Client: The target is an SH3b domain-containing protein from an unclassified Streptomyces: MALTALTLMPLGGLAASAQAATPSQPAASVQPAAQPSWCGWKPGNNSHDPGQISYSYVNVRTGQGTQCNIVGGASSGQLVTVRCYTYNGAGEMWYYVDAGVTGWVIANSVYAAWTPVQC

The starting design is a 93-residue minibinder: QKFNKDNYGVLISSPNKEMAIFMRKEKGDYVFNIYVKKPDGKKTSKGQMEIVLDKKTGKAKKVSVSGKAAKYLKSKTSMINHVKSLIKKWKKQ

Computed backbone of the complex, before any changes:
């Protein structure tokens, strides 16, 4: 059992370093990067169709745009379930998928067996 | 059909069924996932088959079948021969 480390700072430290106690500030907490509020959409209208990742790698995101945080990834040849599609504000088609994690991928990254429902 | 070095896919449509064959290599083995549905508008009329061909012998070392619409696929033997023919087409490209 460790000694009670009441090796309190030397009393001389109290006197010798009569420095104004640096205000004890809470350590800055690391906060997740902010993403647009539209990220995190989890559509309920799903057809659950088979698909295969055609890119070497694709990020799986919280929403239908590269502005949304990455929650996972998928690799070439990986089988996914395509739940639905949408077009984002820039006119890009994105799929909502199960790819180990559930999230969003750019539609061009998926070789879909047939057209999924719109989200 | 899409190409890249790691995987390939073939979509086949007919009046009676839609079929997708997804192909990839996994530790050198050829892995095929075959999906079928009827074009009858039912969302649950799906079937699937998985075939794994051994890289050394070329023989099927795994064949699994599931889903009600799988009855519209050819027999396991016929499907094995079909995916072997797709490998030949693949290698000629």
């Amino acid at each position: 059992m460790a000694l009670t480390a009441l090796t309190l700072m030397p009393l001389g430290g109290l006197a010798a370093s009569a420095q104004a106690a640096t205000p004890s500030q809470p350590a800055a907490s690391v906060q997740p990067a902010a993403q647009p509020s539209w990220c995190g959409w989890k559509p309920g209208n799903n057809s659950h169709d088979p698909g295969q990742i055609s890119y070497s790698y694709v990020n799986v995101r919280t929403g239908q745009g590269t502005q949304c945080n990455i929650v996972g990834g998928a690799s070439s040849g990986q089988l996914v379930t395509v739940r639905c599609y949408t077009y984002n504000g820039a006119g890009e088609m994105w799929y909502y998928v199960d790819a180990g994690v559930t999230g969003w991928v750019i539609a061009n990254s998926v070789y879909a067996a047939w057209t999924p429902v719109q989200c | 059909q899409k190409f890249n070095k790691d995987n390939y896919g073939v979509l086949i449509s007919s009046p009676n069924k839609e079929m997708a064959i997804f192909m990839r290599k996994e530790k050198g083995d050829y892995v095929f996932n075959i999906y079928v549905k009827k074009p009858d508008g039912k969302k649950t009329s799906k079937g699937q088959m998985e075939i794994v061909l051994d890289k050394k012998t070329g023989k099927a070392k795994k064949v699994s079948v599931s889903g009600k619409a799988a009855k519209y696929l050819k027999s396991k033997t016929s499907m094995i021969n079909h995916v072997k023919s797709l490998i030949k087409k693949w290698k000629k490209q």

Where do they meet?

Consultant: The target offers strand residues Asp49 to Ile53, Gly77, Leu79, Tyr111 and Ala112, and loop residues Ser47, His48, Ser54, Tyr55, Ser76, Ala113 and Trp114. The binder faces them with its own strands. Every structure and binding effect here is computed, not measured.

Client: What does Glu18Ile + Lys37Tyr do to the binder?

Consultant: It ranks far lower, so the start remains the working design. Binder Lys37 originally rests against target Trp114, which Glu18 grazes. The candidate has no reliable placement, so its contacts cannot explain the drop.

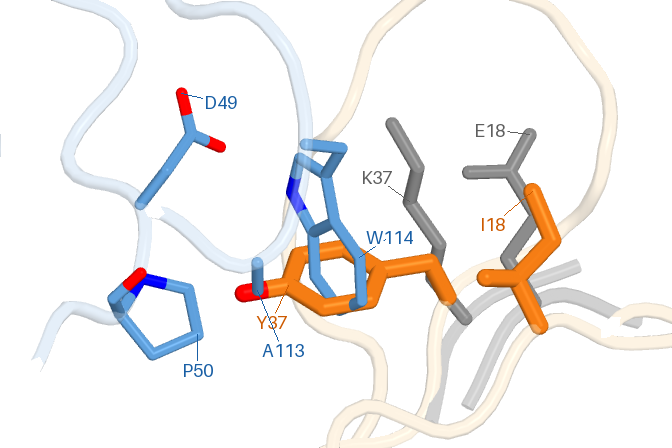
Lys37Tyr and Glu18Ile overlaid on the earlier pose near target Asp49, Pro50 and Trp114, with old side chains gray, new ones orange and target residues blue. The close-ups each come from a single predicted structure, whose polar contacts are dashed; the text follows the consensus of the predictions, so the two can differ.

Client: And Arg24Lys + Tyr35Leu?

Consultant: The pair is disfavored by the calculation. Binder position 24 keeps target Gly77 but loses Leu79, while position 35 keeps Pro50 but loses Trp114. The binder shifts, gaining a salt bridge from Lys37 to target Asp49 but pulling Leu11 off target Tyr111 and Ala113. The smaller side chains may cover too little surface.

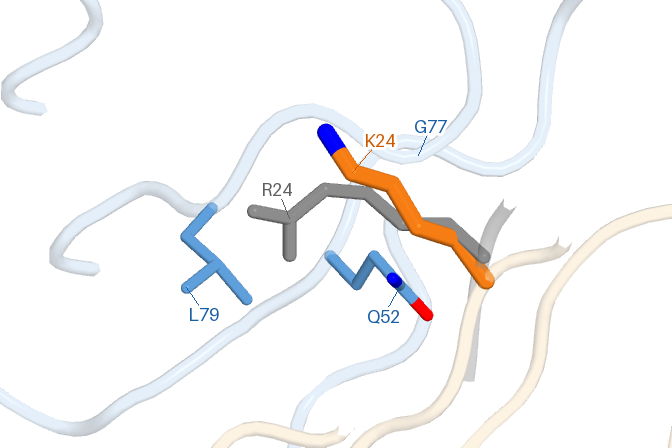
Arg24Lys beside target Gln52, Gly77 and Leu79.

Client: What about Leu11Glu + Phe22Leu?

Consultant: That underperforms in silico. Binder Phe22 spans target Pro50, Gly51, Gln52, Leu79, Tyr111 and Ala113; leucine retains only the Pro50 to Gln52 stretch. Glu11 gives up leucine's hold on target Tyr111 and Ala113. Both changes uncover the same largely nonpolar patch, a plausible cost.

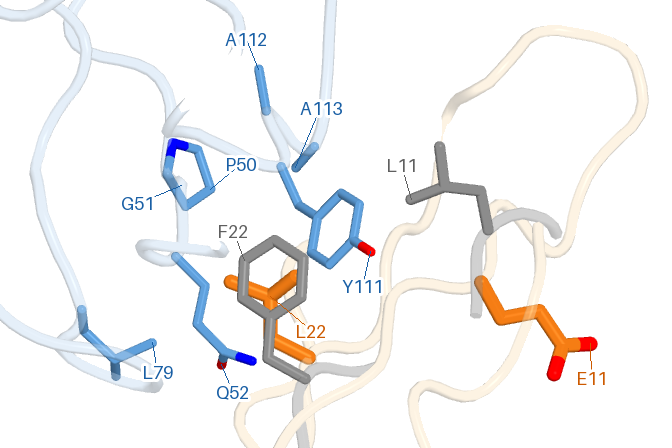
Phe22Leu and Leu11Glu near target Pro50 to Gln52, Leu79 and Tyr111 to Ala113.

Client: How does Asp6Tyr + Asn33Ser compare?

Consultant: It ranks about level, and the working design stays. In a binder loop, Asp6 skims target Ser76, and tyrosine finds no lasting partner. Ser33 meets target Leu79 as asparagine does, suggesting that a small polar residue suffices there.

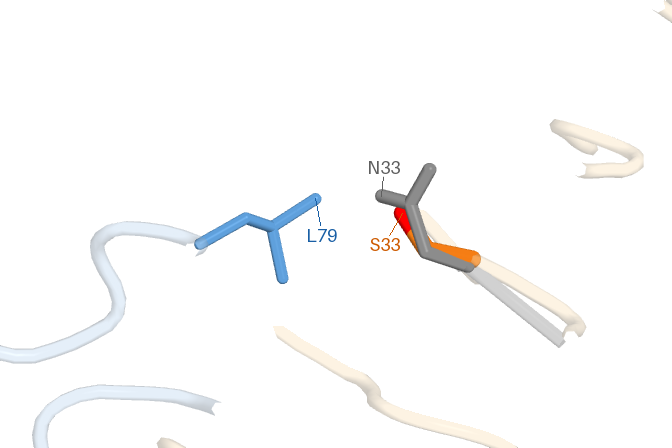
Asn33Ser beside target Leu79.

Client: What happens with Asn4Ser + Leu11Lys?

Consultant: This candidate is predicted to bind more tightly and becomes the working design. Binder Lys11 keeps leucine's contacts with target Tyr111 and Ala113, adding a backbone hydrogen bond to Tyr111 and a hydrogen bond to the Ala112 backbone. Ser4 loses asparagine's hydrogen bonds to target Ser54 and Ser76. Lysine, with its greasy stem and polar tip, is the likelier contributor, though it is not tested alone.

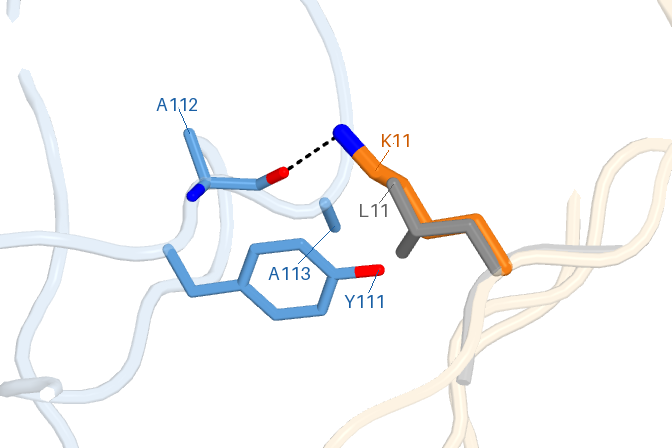
Leu11Lys beside target Tyr111, Ala112 and Ala113.

Client: From there, Ser4Leu + Lys37Thr?

Consultant: The calculation strongly disfavors it. Binder Leu4 turns a glancing contact with target Ser54 into a firmer one, and Thr37 still meets Trp114. However, binder Lys11 loses its packing against target Tyr111 and Ala113, and Glu18 leaves Trp114. The cost may lie in these indirect losses.

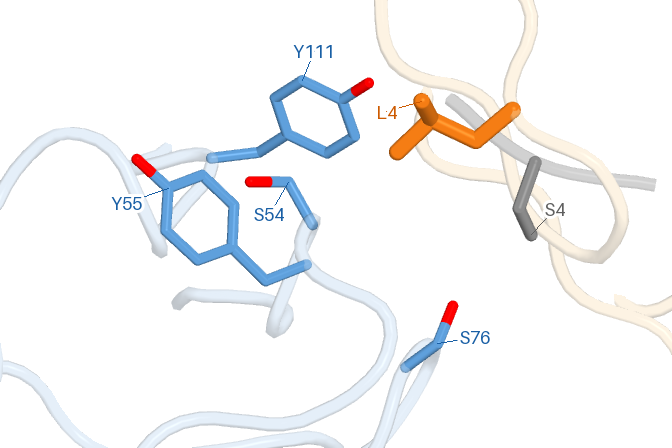
Ser4Leu near target Ser54, Tyr55, Ser76 and Tyr111.

Client: And Gln1Arg + Phe22Ile?

Consultant: Weaker binding is predicted. Binder Ile22 keeps target Gly51, Gln52 and Tyr111 but misses Pro50 and Ala113, and Lys11 slides toward target Trp114. Arg1 loses glutamine's faint touch on target Tyr111. A compact, branched side chain seems unable to span what the flat ring does.

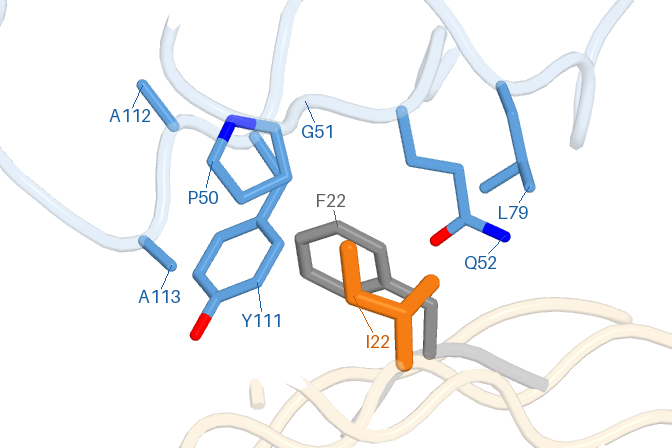
Phe22Ile near target Pro50 to Gln52, Leu79 and Tyr111 to Ala113.

Client: What comes of Lys37Phe + Lys43Tyr?

Consultant: It ranks much lower. In the working design, binder Lys37 lies against target Trp114 and Lys43 just reaches Ser47. With the aromatic replacements, the complex is too uncertain to interpret, so the cause stays open.

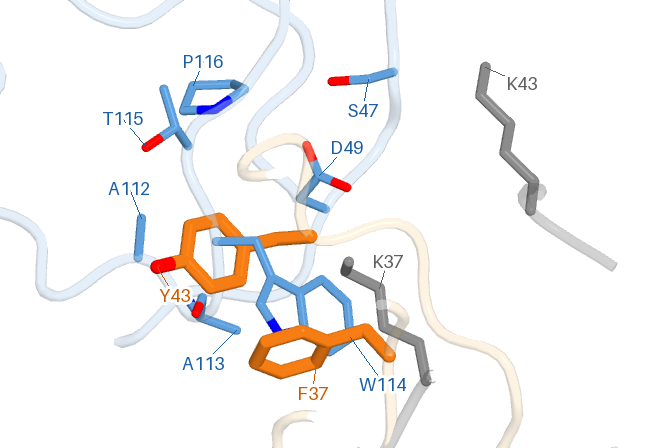
Lys43Tyr and Lys37Phe overlaid on the earlier pose near target Ser47, Asp49 and Ala112 to Pro116.

Client: How about Val10Met + Lys11Phe + Lys37Ile?

Consultant: These are computed to be very unfavorable. Binder Phe11 touches target Tyr111 but loses Ala113 and the hydrogen bonds seen with lysine. Met10 drops valine's slight contact with Tyr111. Ile37 still meets target Trp114, so touching that ring evidently does not ensure a good result.

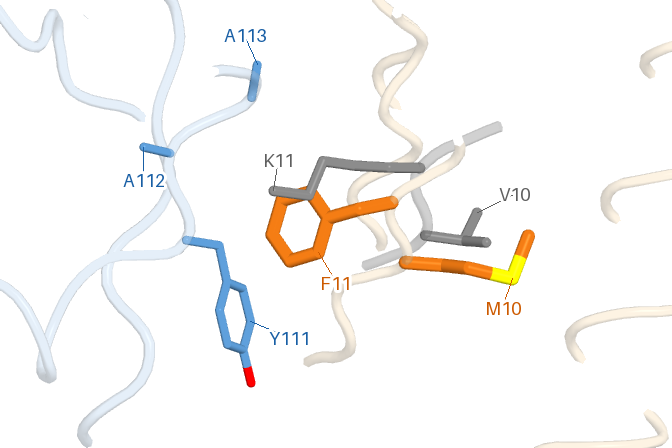
Lys11Phe and Val10Met near target Tyr111, Ala112 and Ala113.

Client: And Phe22Ser + Lys37Asp?

Consultant: The candidate underperforms by a wide margin, with no dependable binding pose. Serine removes the binder's ring from between target Pro50 and Tyr111, while aspartate reverses the charge beside target Trp114, near acidic Asp49. Either could hurt, but that is inference from chemistry.

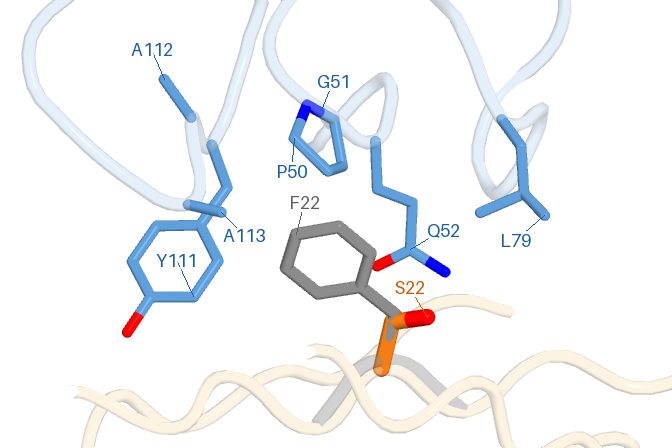
Phe22Ser overlaid on the earlier pose near target Pro50 to Gln52, Leu79 and Tyr111 to Ala113.

Client: What do Phe3Glu + Asn7His + Lys43Thr give?

Consultant: Essentially the same rank, so none is carried forward. Binder Glu3 abandons phenylalanine's contacts with target Ser54, Tyr55 and Tyr111. His7 keeps the hydrogen bond to target Ser76, loses that to the Ser54 backbone, and lies against Gln52, Ser54, Ser76 and Gly77. Thr43 loses a marginal touch on target Ser47. Gains and losses may cancel.

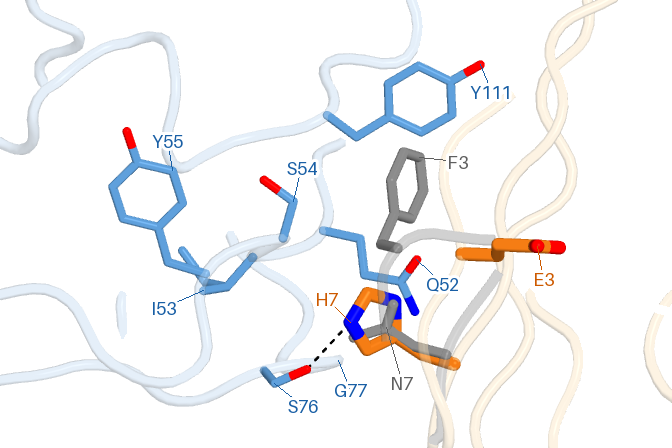
Asn7His and Phe3Glu near target Gln52 to Tyr55, Ser76, Gly77 and Tyr111.

Client: What about Gly9Ala + Lys46Arg + Gln48Glu?

Consultant: This outperforms the working design in silico and replaces it. Binder Arg46 keeps lysine's salt bridge to target Asp49 and its contact with Trp114, adding hydrogen bonds to the Ser47 and His48 backbone. Arginine's broad, donor-rich tip suits such a spot. Ala9 settles against target Tyr111, which glycine only grazes. Binder position 48 makes no lasting contact either way.

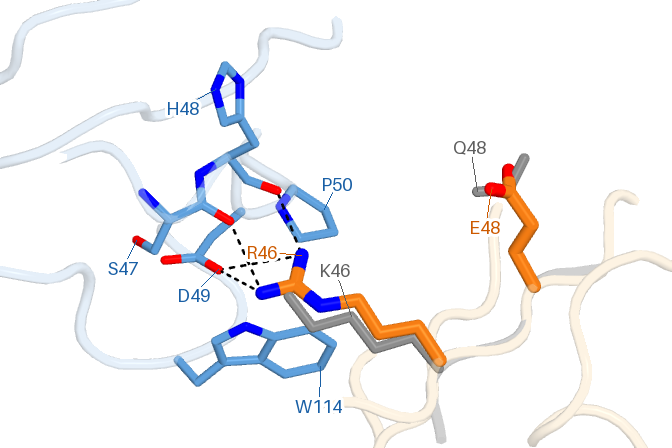
Lys46Arg and Gln48Glu with target Ser47 to Pro50 and Trp114.

Client: On that background, Phe22Leu + Arg24Lys?

Consultant: Much weaker binding is predicted. Binder Leu22 loses target Pro50 and Ala113, and Lys24 only brushes the Leu79 that arginine lies against. Binder Arg46 also loses its hydrogen bond to target Ser47. Trimming these neighbors probably loosens the middle of the interface.

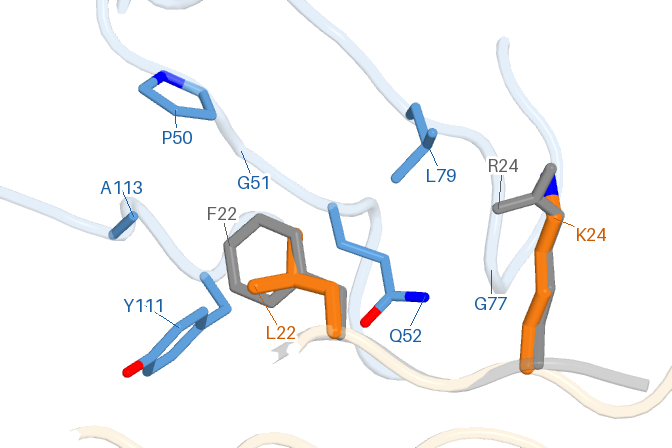
Phe22Leu and Arg24Lys near target Pro50 to Gln52, Gly77, Leu79, Tyr111 and Ala113.

Client: And Glu18Leu + Pro39Ile?

Consultant: The calculation favors this pair, making it the working design. Binder Leu18 rests on target Trp114, which glutamate scarcely reaches; a nonpolar side chain suits that ring. Position 39 has no stable target contact before or after, though removing proline could help the binder's strand, so the credit is uncertain.

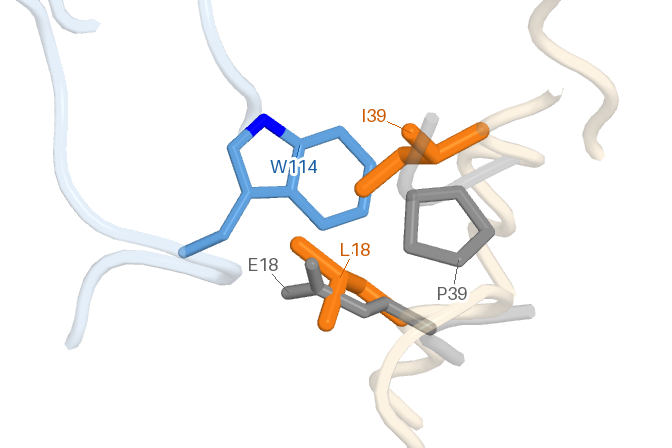
Glu18Leu and Pro39Ile with target Trp114.

Client: How does Phe3His + Lys11Phe + Tyr35Leu fare?

Consultant: It ranks lower. Binder His3 loses target Ser54 and Tyr55 and only skims Tyr111. Phe11 keeps target Ala113 but loses Tyr111 and the hydrogen bond to Ala112. Leu35 retains target Pro50 and Trp114, while binder Met23 loses its backbone bond to target Gln52. Thinner coverage of Tyr111 may contribute.

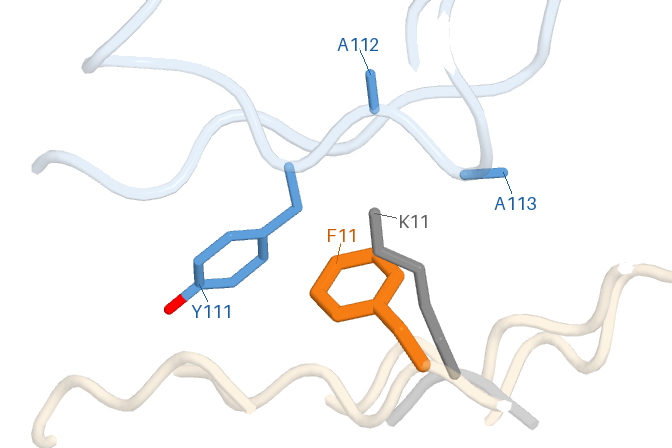
Lys11Phe beside target Tyr111, Ala112 and Ala113.

Client: What about Phe3Trp + Phe22Gln + Tyr35Asp?

Consultant: That is heavily disfavored, and no trustworthy arrangement emerges. Binder Phe22 and Tyr35 both cover target Pro50 in the working design, so polar replacements plausibly strip away nonpolar contact. The effect of a larger ring at position 3, beside target Tyr55, cannot be separated.

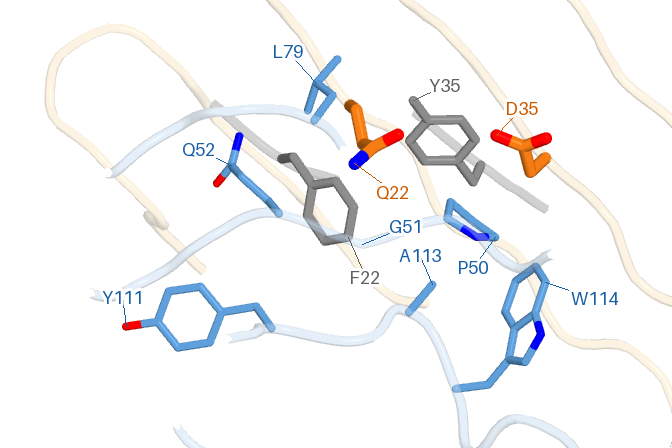
Phe22Gln and Tyr35Asp overlaid on the earlier pose near target Pro50 to Gln52, Leu79, Tyr111, Ala113 and Trp114.

Client: And Gln1Thr + Ala9Gly?

Consultant: The rank hardly moves, and the working design stands. Binder position 1 grazes target Tyr111 either way, while Gly9 loosens alanine's contact with that ring. The methyl group thus seems dispensable, pointing toward Arg46 as the source of the earlier gain, without proving it.

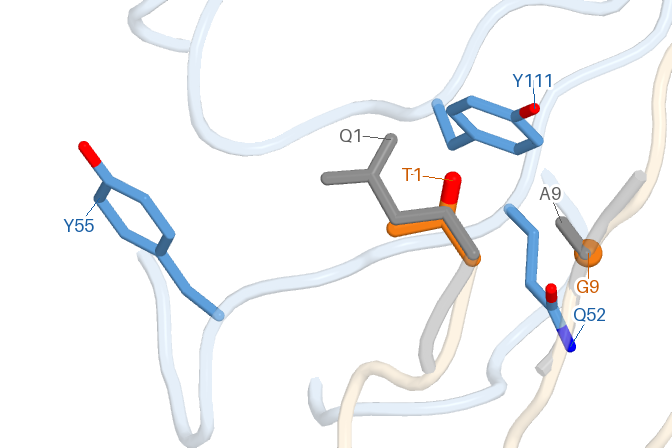
Ala9Gly and Gln1Thr near target Gln52, Tyr55 and Tyr111.

Client: What does Leu18Asp + Ala20Tyr do?

Consultant: It is computed to be highly unfavorable. Binder Tyr20 extends alanine's contact with target Ala113 to Tyr111 and Trp114, and hydrogen-bonds to the Ala113 backbone. But binder Lys11 loses target Tyr111 and Ala112, possibly crowded out. Asp18 still touches target Trp114, now offering charge in place of a nonpolar surface. New contacts need not mean a better design.

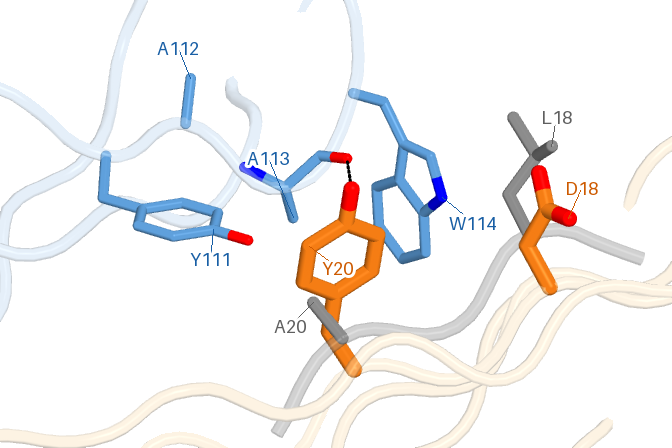
Ala20Tyr and Leu18Asp near target Tyr111 to Trp114.

Client: Which design is best overall?

Consultant: The one carrying Asn4Ser + Gly9Ala + Leu11Lys + Glu18Leu + Pro39Ile + Lys46Arg + Gln48Glu. It ranks far higher than the start, with a confidently predicted interface: QKFSKDNYAVKISSPNKLMAIFMRKEKGDYVFNIYVKKIDGKKTSRGEMEIVLDKKTGKAKKVSVSGKAAKYLKSKTSMINHVKSLIKKWKKQ

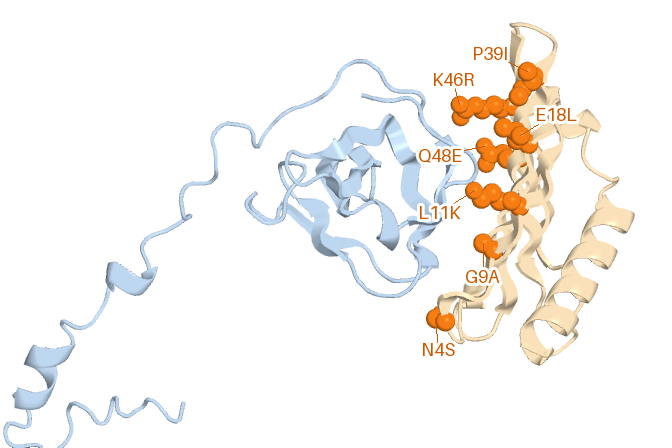
The final complex, with the target pale blue, the binder pale orange and side chains differing from the start as orange spheres.

Client: So what does this target want from a binder?

Consultant: The predictions favor a central aromatic ring, binder Phe22, spanning target Pro50 to Gln52, Leu79, Tyr111 and Ala113. Around it they favor long side chains that both pack and hydrogen-bond: Lys11 at target Tyr111 to Ala113, and Arg46 at target Ser47 to Asp49. Target Trp114 is best accompanied by binder Leu18, Tyr35 and Lys37, and target Leu79 by binder Arg24. Binder Asn7 and the Met23 backbone supply further hydrogen bonds, while positions 1, 6, 9 and 33 appear more forgiving.

The predictions argue against smaller or polar residues at binder position 22, phenylalanine or glutamate at 11, shortening Arg24 or Tyr35, and aspartate at 18 combined with bulk at 20. Every candidate replacing Lys37 ranks far lower, although its contacts do not explain why. Since all these changes come in combinations, each single-position preference remains an inference.